Student: The target is the ribonuclease P protein component: MKGFRLEKRRILGGRNEFNEIFNHGRRVSSKHFLLLTQKAEESKFAFTVSRKIGGAVRRNFAKRRLREILRLNQERLPEKIHIILQAKPGFERTNFELLSEEFVVLLKKIKPIN
The starting antibody Fv is: VH: DVQLQESGPSLVKPSQTLSLTCSVTGDSDTYDSWSWIRKFPGNRLEYMGYVYSSGKAYYNPSLKSRISITRDTSKNQYYLDLNSVTTEDTATYYCANSDGEYWGQGTLVTVSA VL: DIVLTQSPATLSVTPGNSVSLSCRASQSVIFMLHWYQQKSHESPRLLIKYADERASGIPSRFRGRGRGTRFRLSINSVETEDFGMYFCQQNYDLPYTFGGGTKLEIK

Tutor: All the structures and binding effects here are computed, and only experiments could confirm them.

Student: Numbering sequentially along each chain, the first candidate changes heavy lysine 56 to tryptophan and light aspartate 93 to glutamate. What happens?

Tutor: Computed binding goes down sharply, so the start remains the running best. Heavy Lys56 rests against target Pro112, and light Asp93 grazes target Lys108. The candidate cannot be placed reliably, leaving no new contacts to explain the loss.

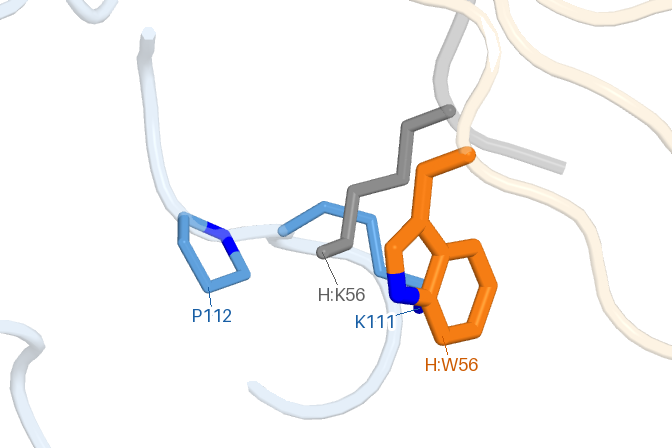
Heavy lysine 56 (gray) to tryptophan (orange), with target Lys111 and Pro112 (blue). Dashes in these pictures mark polar contacts in a single prediction; the text counts only contacts that most of the models share.

Student: What about light phenylalanine 31 to isoleucine and light tyrosine 50 to phenylalanine?

Tutor: That pair sends computed binding down. Light Phe31 lies against target Lys31, His32, Leu98 and Glu102, whereas isoleucine reaches only the lysine. Light Phe50 still meets target Ser30 and Lys31, but light Tyr92 loses its hydrogen bond to target Glu101. Either change could be responsible.

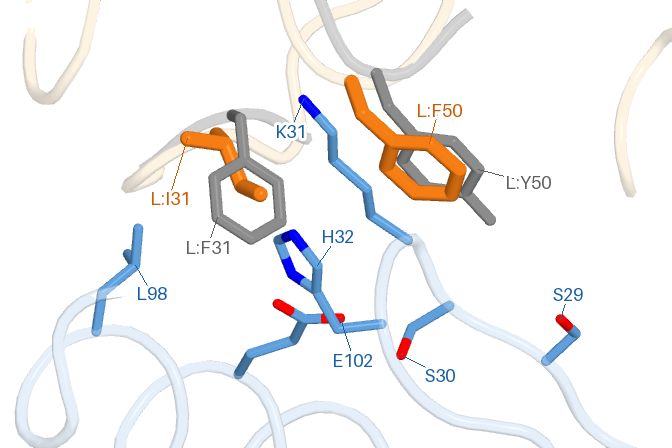
Light phenylalanine 31 to isoleucine and tyrosine 50 to phenylalanine, near target Ser30, Lys31 and His32.

Student: And light tyrosine 50 to aspartate, aspartate 52 to isoleucine and asparagine 91 to isoleucine?

Tutor: Computed binding falls steeply, with no dependable pose. The changes remove the ring against target Ser30 and Lys31, the carboxylate forming a salt bridge with that lysine, and an amide skimming target Val105 and Lys109. The new aspartate apparently cannot compensate.

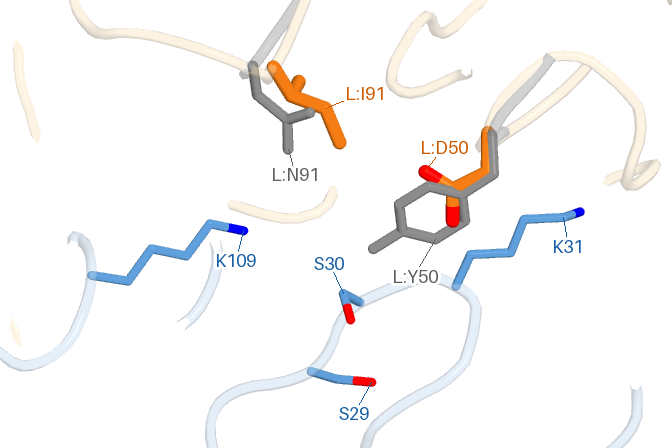
Light tyrosine 50 to aspartate and asparagine 91 to isoleucine, overlaid on the earlier pose near target Ser30, Lys31 and Lys109.

Student: How about light phenylalanine 31 to proline, methionine 32 to glutamine and aspartate 93 to glutamate?

Tutor: There is a large drop in computed binding, and placement is uncertain. Light Met32 and Asp93 only brush the target helix, while light Phe31 has broader contact. Proline might distort the loop, though its effect is not isolated.

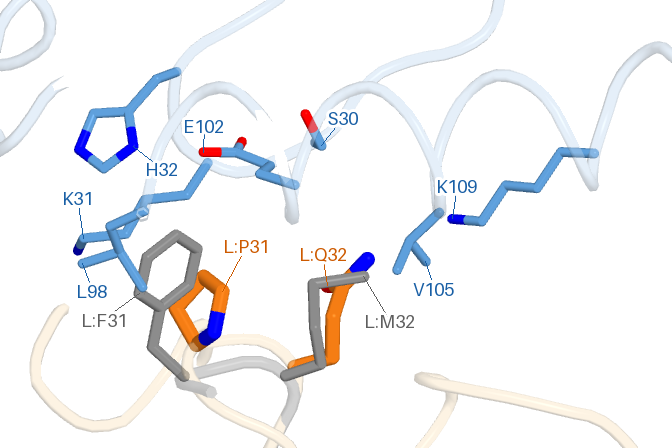
Light phenylalanine 31 to proline and methionine 32 to glutamine, overlaid on the earlier pose near target His32, Glu102 and Val105.

Student: What follows from heavy aspartate 99 to glutamate and light asparagine 91 to valine?

Tutor: Computed binding goes up, making this the running best. Heavy position 99 has no lasting target contact either way, and light Val91 skims target Val105 and Lys109 as asparagine does. Light Ile30 and Phe31 even lose their packing with target Leu98, so the contacts do not explain the gain.

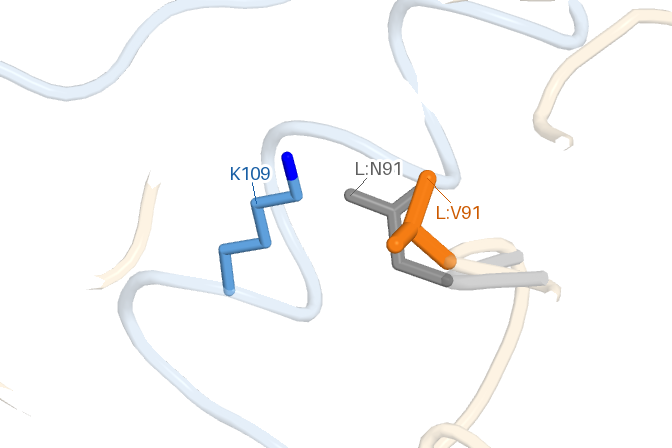
Light asparagine 91 to valine, beside target Lys109.

Student: Next, light phenylalanine 31 to lysine and tyrosine 50 to serine?

Tutor: Computed binding goes far down, without a trustworthy pose. Both original rings lie against target Lys31, and light Tyr50 also makes a backbone hydrogen bond to it. Removing them while adding a positive charge near that lysine plausibly trades packing for repulsion.

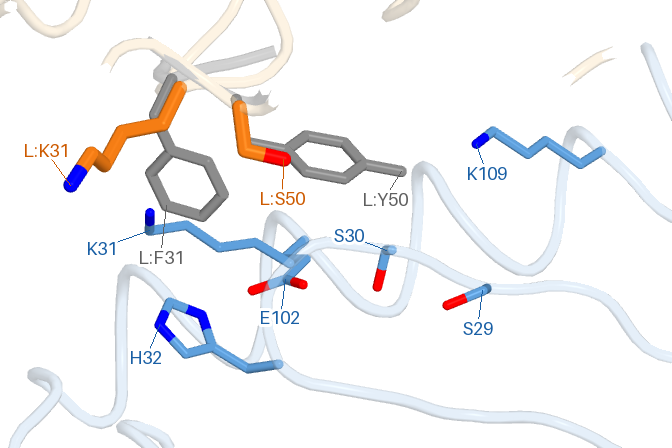
Light phenylalanine 31 to lysine and tyrosine 50 to serine, overlaid on the earlier pose near target Ser30, Lys31 and His32.

Student: What about heavy lysine 56 to aspartate, light phenylalanine 31 to tyrosine and light leucine 94 to arginine?

Tutor: Together they raise computed binding, and all three carry forward. Heavy Asp56 forms a salt bridge with target Arg26, replacing a glancing encounter between like charges. Light Tyr31 keeps the ring contacts, regains target Leu98 and hydrogen-bonds to target His32 and Glu102. Light Arg94 reaches target Ile113, where leucine has no stable partner. Any of these could help offset heavy Tyr58 leaving target Pro112.

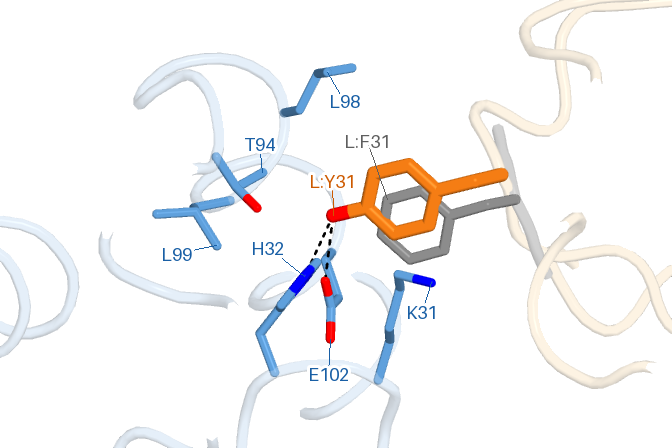
Light phenylalanine 31 to tyrosine, among target Lys31, His32, Leu98 and Glu102.

Student: And heavy tyrosine 58 to asparagine, light arginine 94 to histidine and light tyrosine 96 to lysine?

Tutor: Computed binding goes down. Heavy Tyr58 and light Arg94 both rest on target Ile113, and neither shorter replacement does; heavy Asn58 merely grazes target Lys111. Light position 96 also loses its faint contact with target Lys109. Uncovering the hydrophobic isoleucine is a plausible cost.

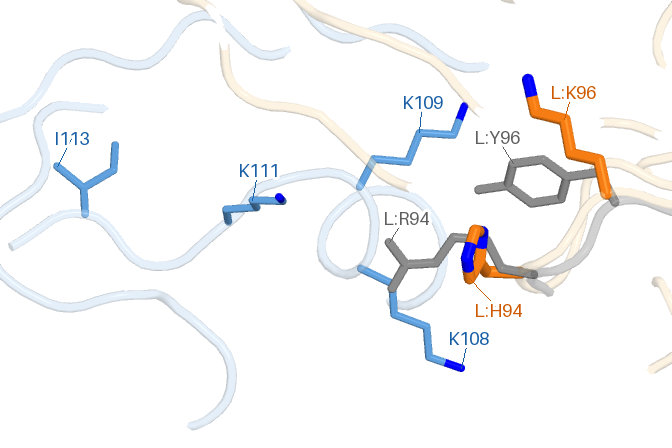
Light arginine 94 to histidine and tyrosine 96 to lysine, near target Lys109, Lys111 and Ile113.

Student: How do heavy tyrosine 52 to phenylalanine and light tyrosine 31 to lysine fare?

Tutor: They lower computed binding. Heavy Phe52 keeps target Arg26 and adds Val28, but lacks the hydroxyl for bonding to the backbone of target Lys109, a role heavy Tyr50 picks up. Light Lys31 retains none of the tyrosine's packing or hydrogen bonds, and nearby light residues lose contacts too, although light Met32 gains target Glu102.

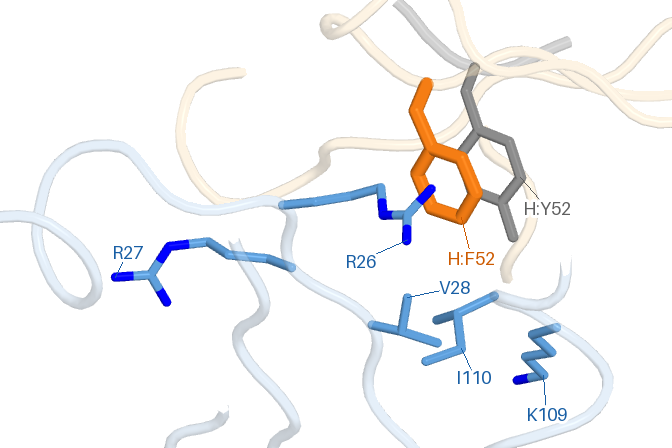
Heavy tyrosine 52 to phenylalanine, with target Arg26, Val28 and Lys109.

Student: What of heavy tyrosine 31 to asparagine, light isoleucine 30 to leucine and light tyrosine 92 to phenylalanine?

Tutor: Computed binding rises, giving a new running best. Heavy position 31 has no persistent contact before or after, and light Leu30 meets target Glu101 and Glu102 just as isoleucine does. Light Phe92 stays on target Val105 but gives up the hydrogen bond to Glu101. That bond seems dispensable, but the gain is unexplained.

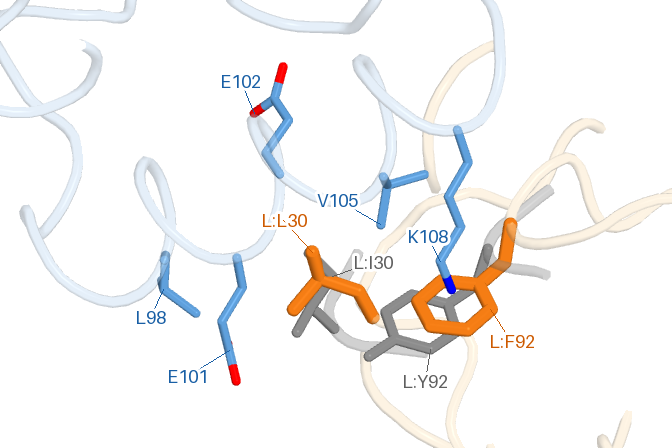
Light isoleucine 30 to leucine and tyrosine 92 to phenylalanine, along target Glu101, Glu102 and Val105.

Student: Then light tyrosine 31 to tryptophan, aspartate 52 to glycine and aspartate 93 to tyrosine?

Tutor: Computed binding drops heavily, and no reliable complex emerges. Glycine cannot keep light Asp52's salt bridge to target Lys31, and tryptophan may fit poorly where light Tyr31 bonds to target Glu102. Light Asp93 has no stable contact to lose.

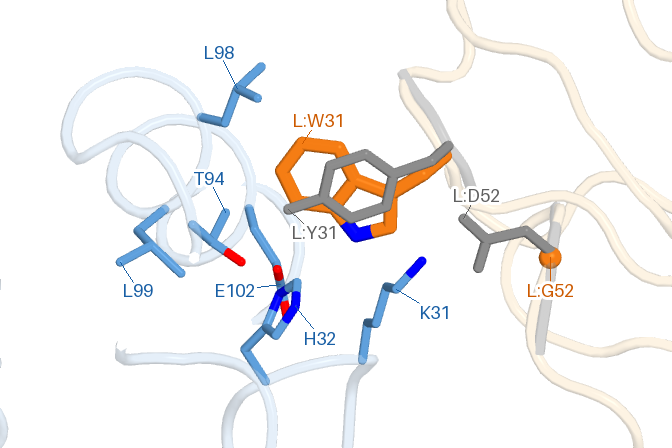
Light tyrosine 31 to tryptophan and aspartate 52 to glycine, overlaid on the earlier pose near target Lys31, His32 and Glu102.

Student: And light leucine 30 to phenylalanine, tyrosine 31 to phenylalanine and tyrosine 50 to asparagine?

Tutor: These take computed binding far down and leave the pose unresolved. They add bulk beside target Glu101, remove the hydroxyl facing target Glu102 and strip the ring from target Ser30 and Lys31. Their separate costs are unknown.

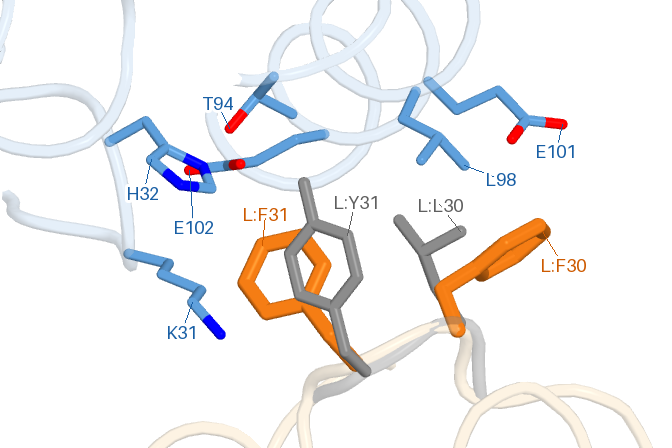
Light leucine 30 and tyrosine 31 each to phenylalanine, overlaid on the earlier pose near target His32, Glu101 and Glu102.

Student: What about heavy tyrosine 52 to aspartate, heavy tyrosine 58 to glutamine and light tyrosine 96 to arginine?

Tutor: Computed binding goes down a long way. Heavy Asp52 gains a salt bridge to target Arg26, but heavy Asp56 loses its own, suggesting competition. The tyrosine's bond to the backbone of target Lys109 disappears, heavy Gln58 only brushes target Ile113 and its neighbors, and light Arg96 finds no lasting partner.

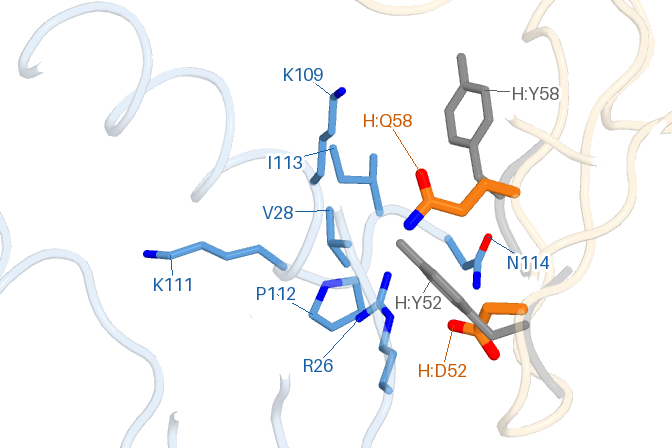
Heavy tyrosine 52 to aspartate and tyrosine 58 to glutamine, near target Arg26, Lys109 and Ile113.

Student: How about heavy serine 54 to leucine, heavy tyrosine 59 to methionine and light tyrosine 50 to lysine?

Tutor: The fall in computed binding is large, with no credible placement. Leucine cannot reproduce heavy Ser54's hydroxyl bond to target Arg26, and the ring against target Asn114 is gone. Light Lys50 also replaces a ring beside target Lys31 with a potentially repulsive charge.

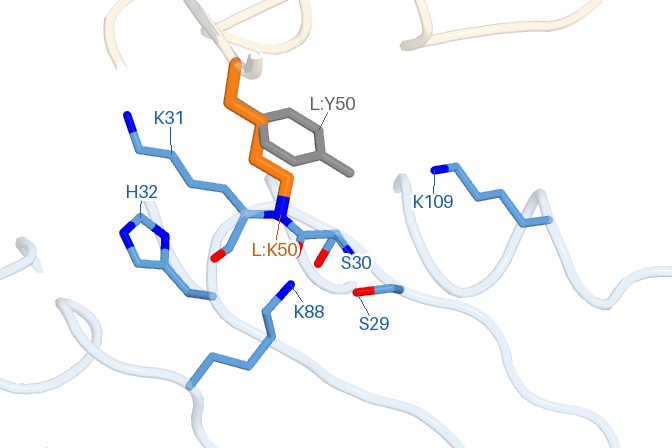
Light tyrosine 50 to lysine, overlaid on the earlier pose near target Ser30, Lys31 and Lys88.

Student: What happens with light tyrosine 31 to serine and arginine 94 to tryptophan?

Tutor: Computed binding holds about level, and the running best stays. Light Ser31 just grazes target Lys31, losing His32 and Glu102. Light Trp94 skims target Lys111, giving up Ile113 and the bond to the Lys108 backbone. Other contacts go too, but heavy Tyr50 gains target Lys111 and heavy Asp56 hydrogen-bonds to target Asn114, which may compensate.

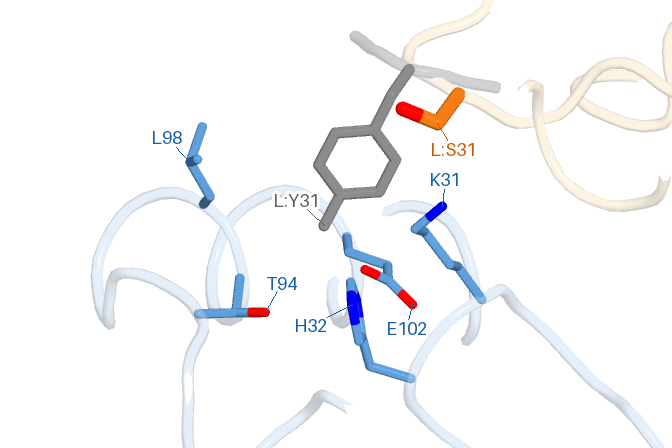
Light tyrosine 31 to serine, with target Lys31, His32 and Glu102.

Student: And heavy tyrosine 58 to isoleucine, light leucine 30 to glutamine and light aspartate 52 to alanine?

Tutor: Computed binding declines sharply, and the new contacts cannot be determined. Alanine rules out the salt bridge to target Lys31, while the other changes may disturb heavy Tyr58's fit against target Ile113 and light Leu30's against target Glu101 and Glu102.

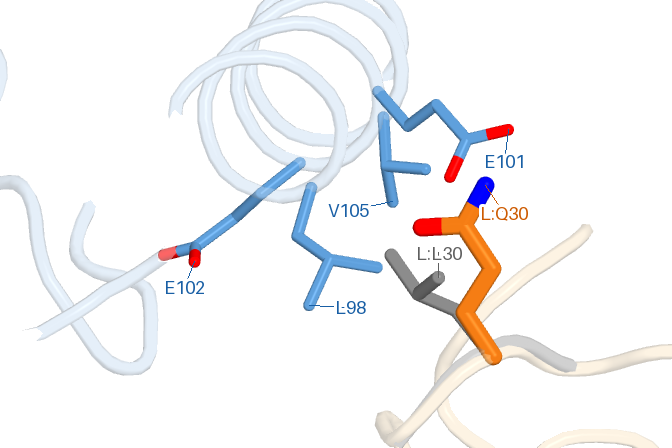
Light leucine 30 to glutamine, overlaid on the earlier pose near target Glu101 and Glu102.

Student: What about heavy threonine 30 to proline and light alanine 55 to glutamate?

Tutor: Computed binding goes up, and both changes are kept. Heavy position 30 shifts its faint contact from target Arg27 to Asn23, while heavy Asn31 settles against target Arg27. Light position 55 has no stable contact either way. Proline may favorably shape the heavy loop, but the glutamate could contribute too.

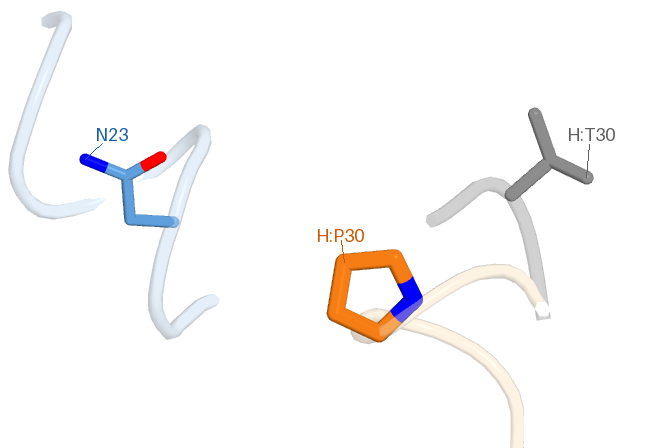
Heavy threonine 30 to proline near target Asn23, with the old binder overlaid on the new pose.

Student: Which design is best overall?

Tutor: That last candidate, with a confidently predicted interface and computed binding far above the start: VH: DVQLQESGPSLVKPSQTLSLTCSVTGDSDPNDSWSWIRKFPGNRLEYMGYVYSSGDAYYNPSLKSRISITRDTSKNQYYLDLNSVTTEDTATYYCANSEGEYWGQGTLVTVSA VL: DIVLTQSPATLSVTPGNSVSLSCRASQSVLYMLHWYQQKSHESPRLLIKYADERESGIPSRFRGRGRGTRFRLSINSVETEDFGMYFCQQVFDRPYTFGGGTKLEIK

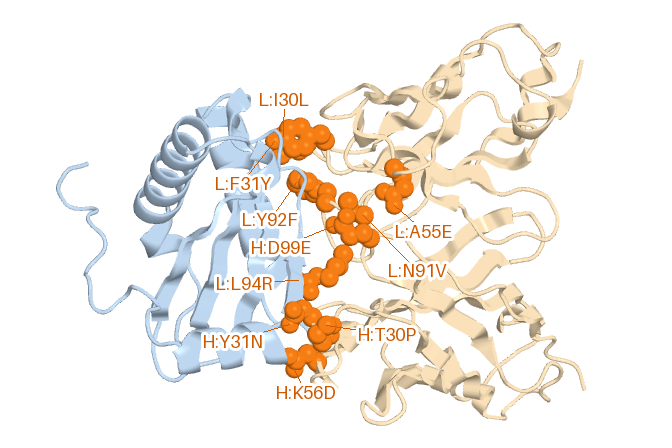
The final complex, with the target pale blue, the binder pale orange and side chains differing from the start as orange spheres.

Student: So what does this target want from a binder?

Tutor: The predictions favor carboxylates facing its basic residues: light Asp52 at target Lys31, heavy Asp56 at target Arg26, and heavy Asp29 and Asp32 at target Arg27. Beside these, polar heavy Asn31 hydrogen-bonds to the target backbone.

They also favor aromatic packing, with light Tyr50 against target Ser30 and Lys31, heavy Tyr52 against target Arg26, and heavy Tyr58 against target Ile113. Nonpolar light Leu30 and Phe92 cover the target helix from Glu101 to Val105. Light Tyr31 and Arg94 combine packing with hydrogen bonds, although a serine and tryptophan pair does about as well.

Avoid removing light Asp52, replacing light Tyr50 or heavy Tyr52 or Tyr58, or placing lysine beside target Lys31. Every candidate that does so has lower computed binding, though each carries other changes too, so these preferences remain inferences.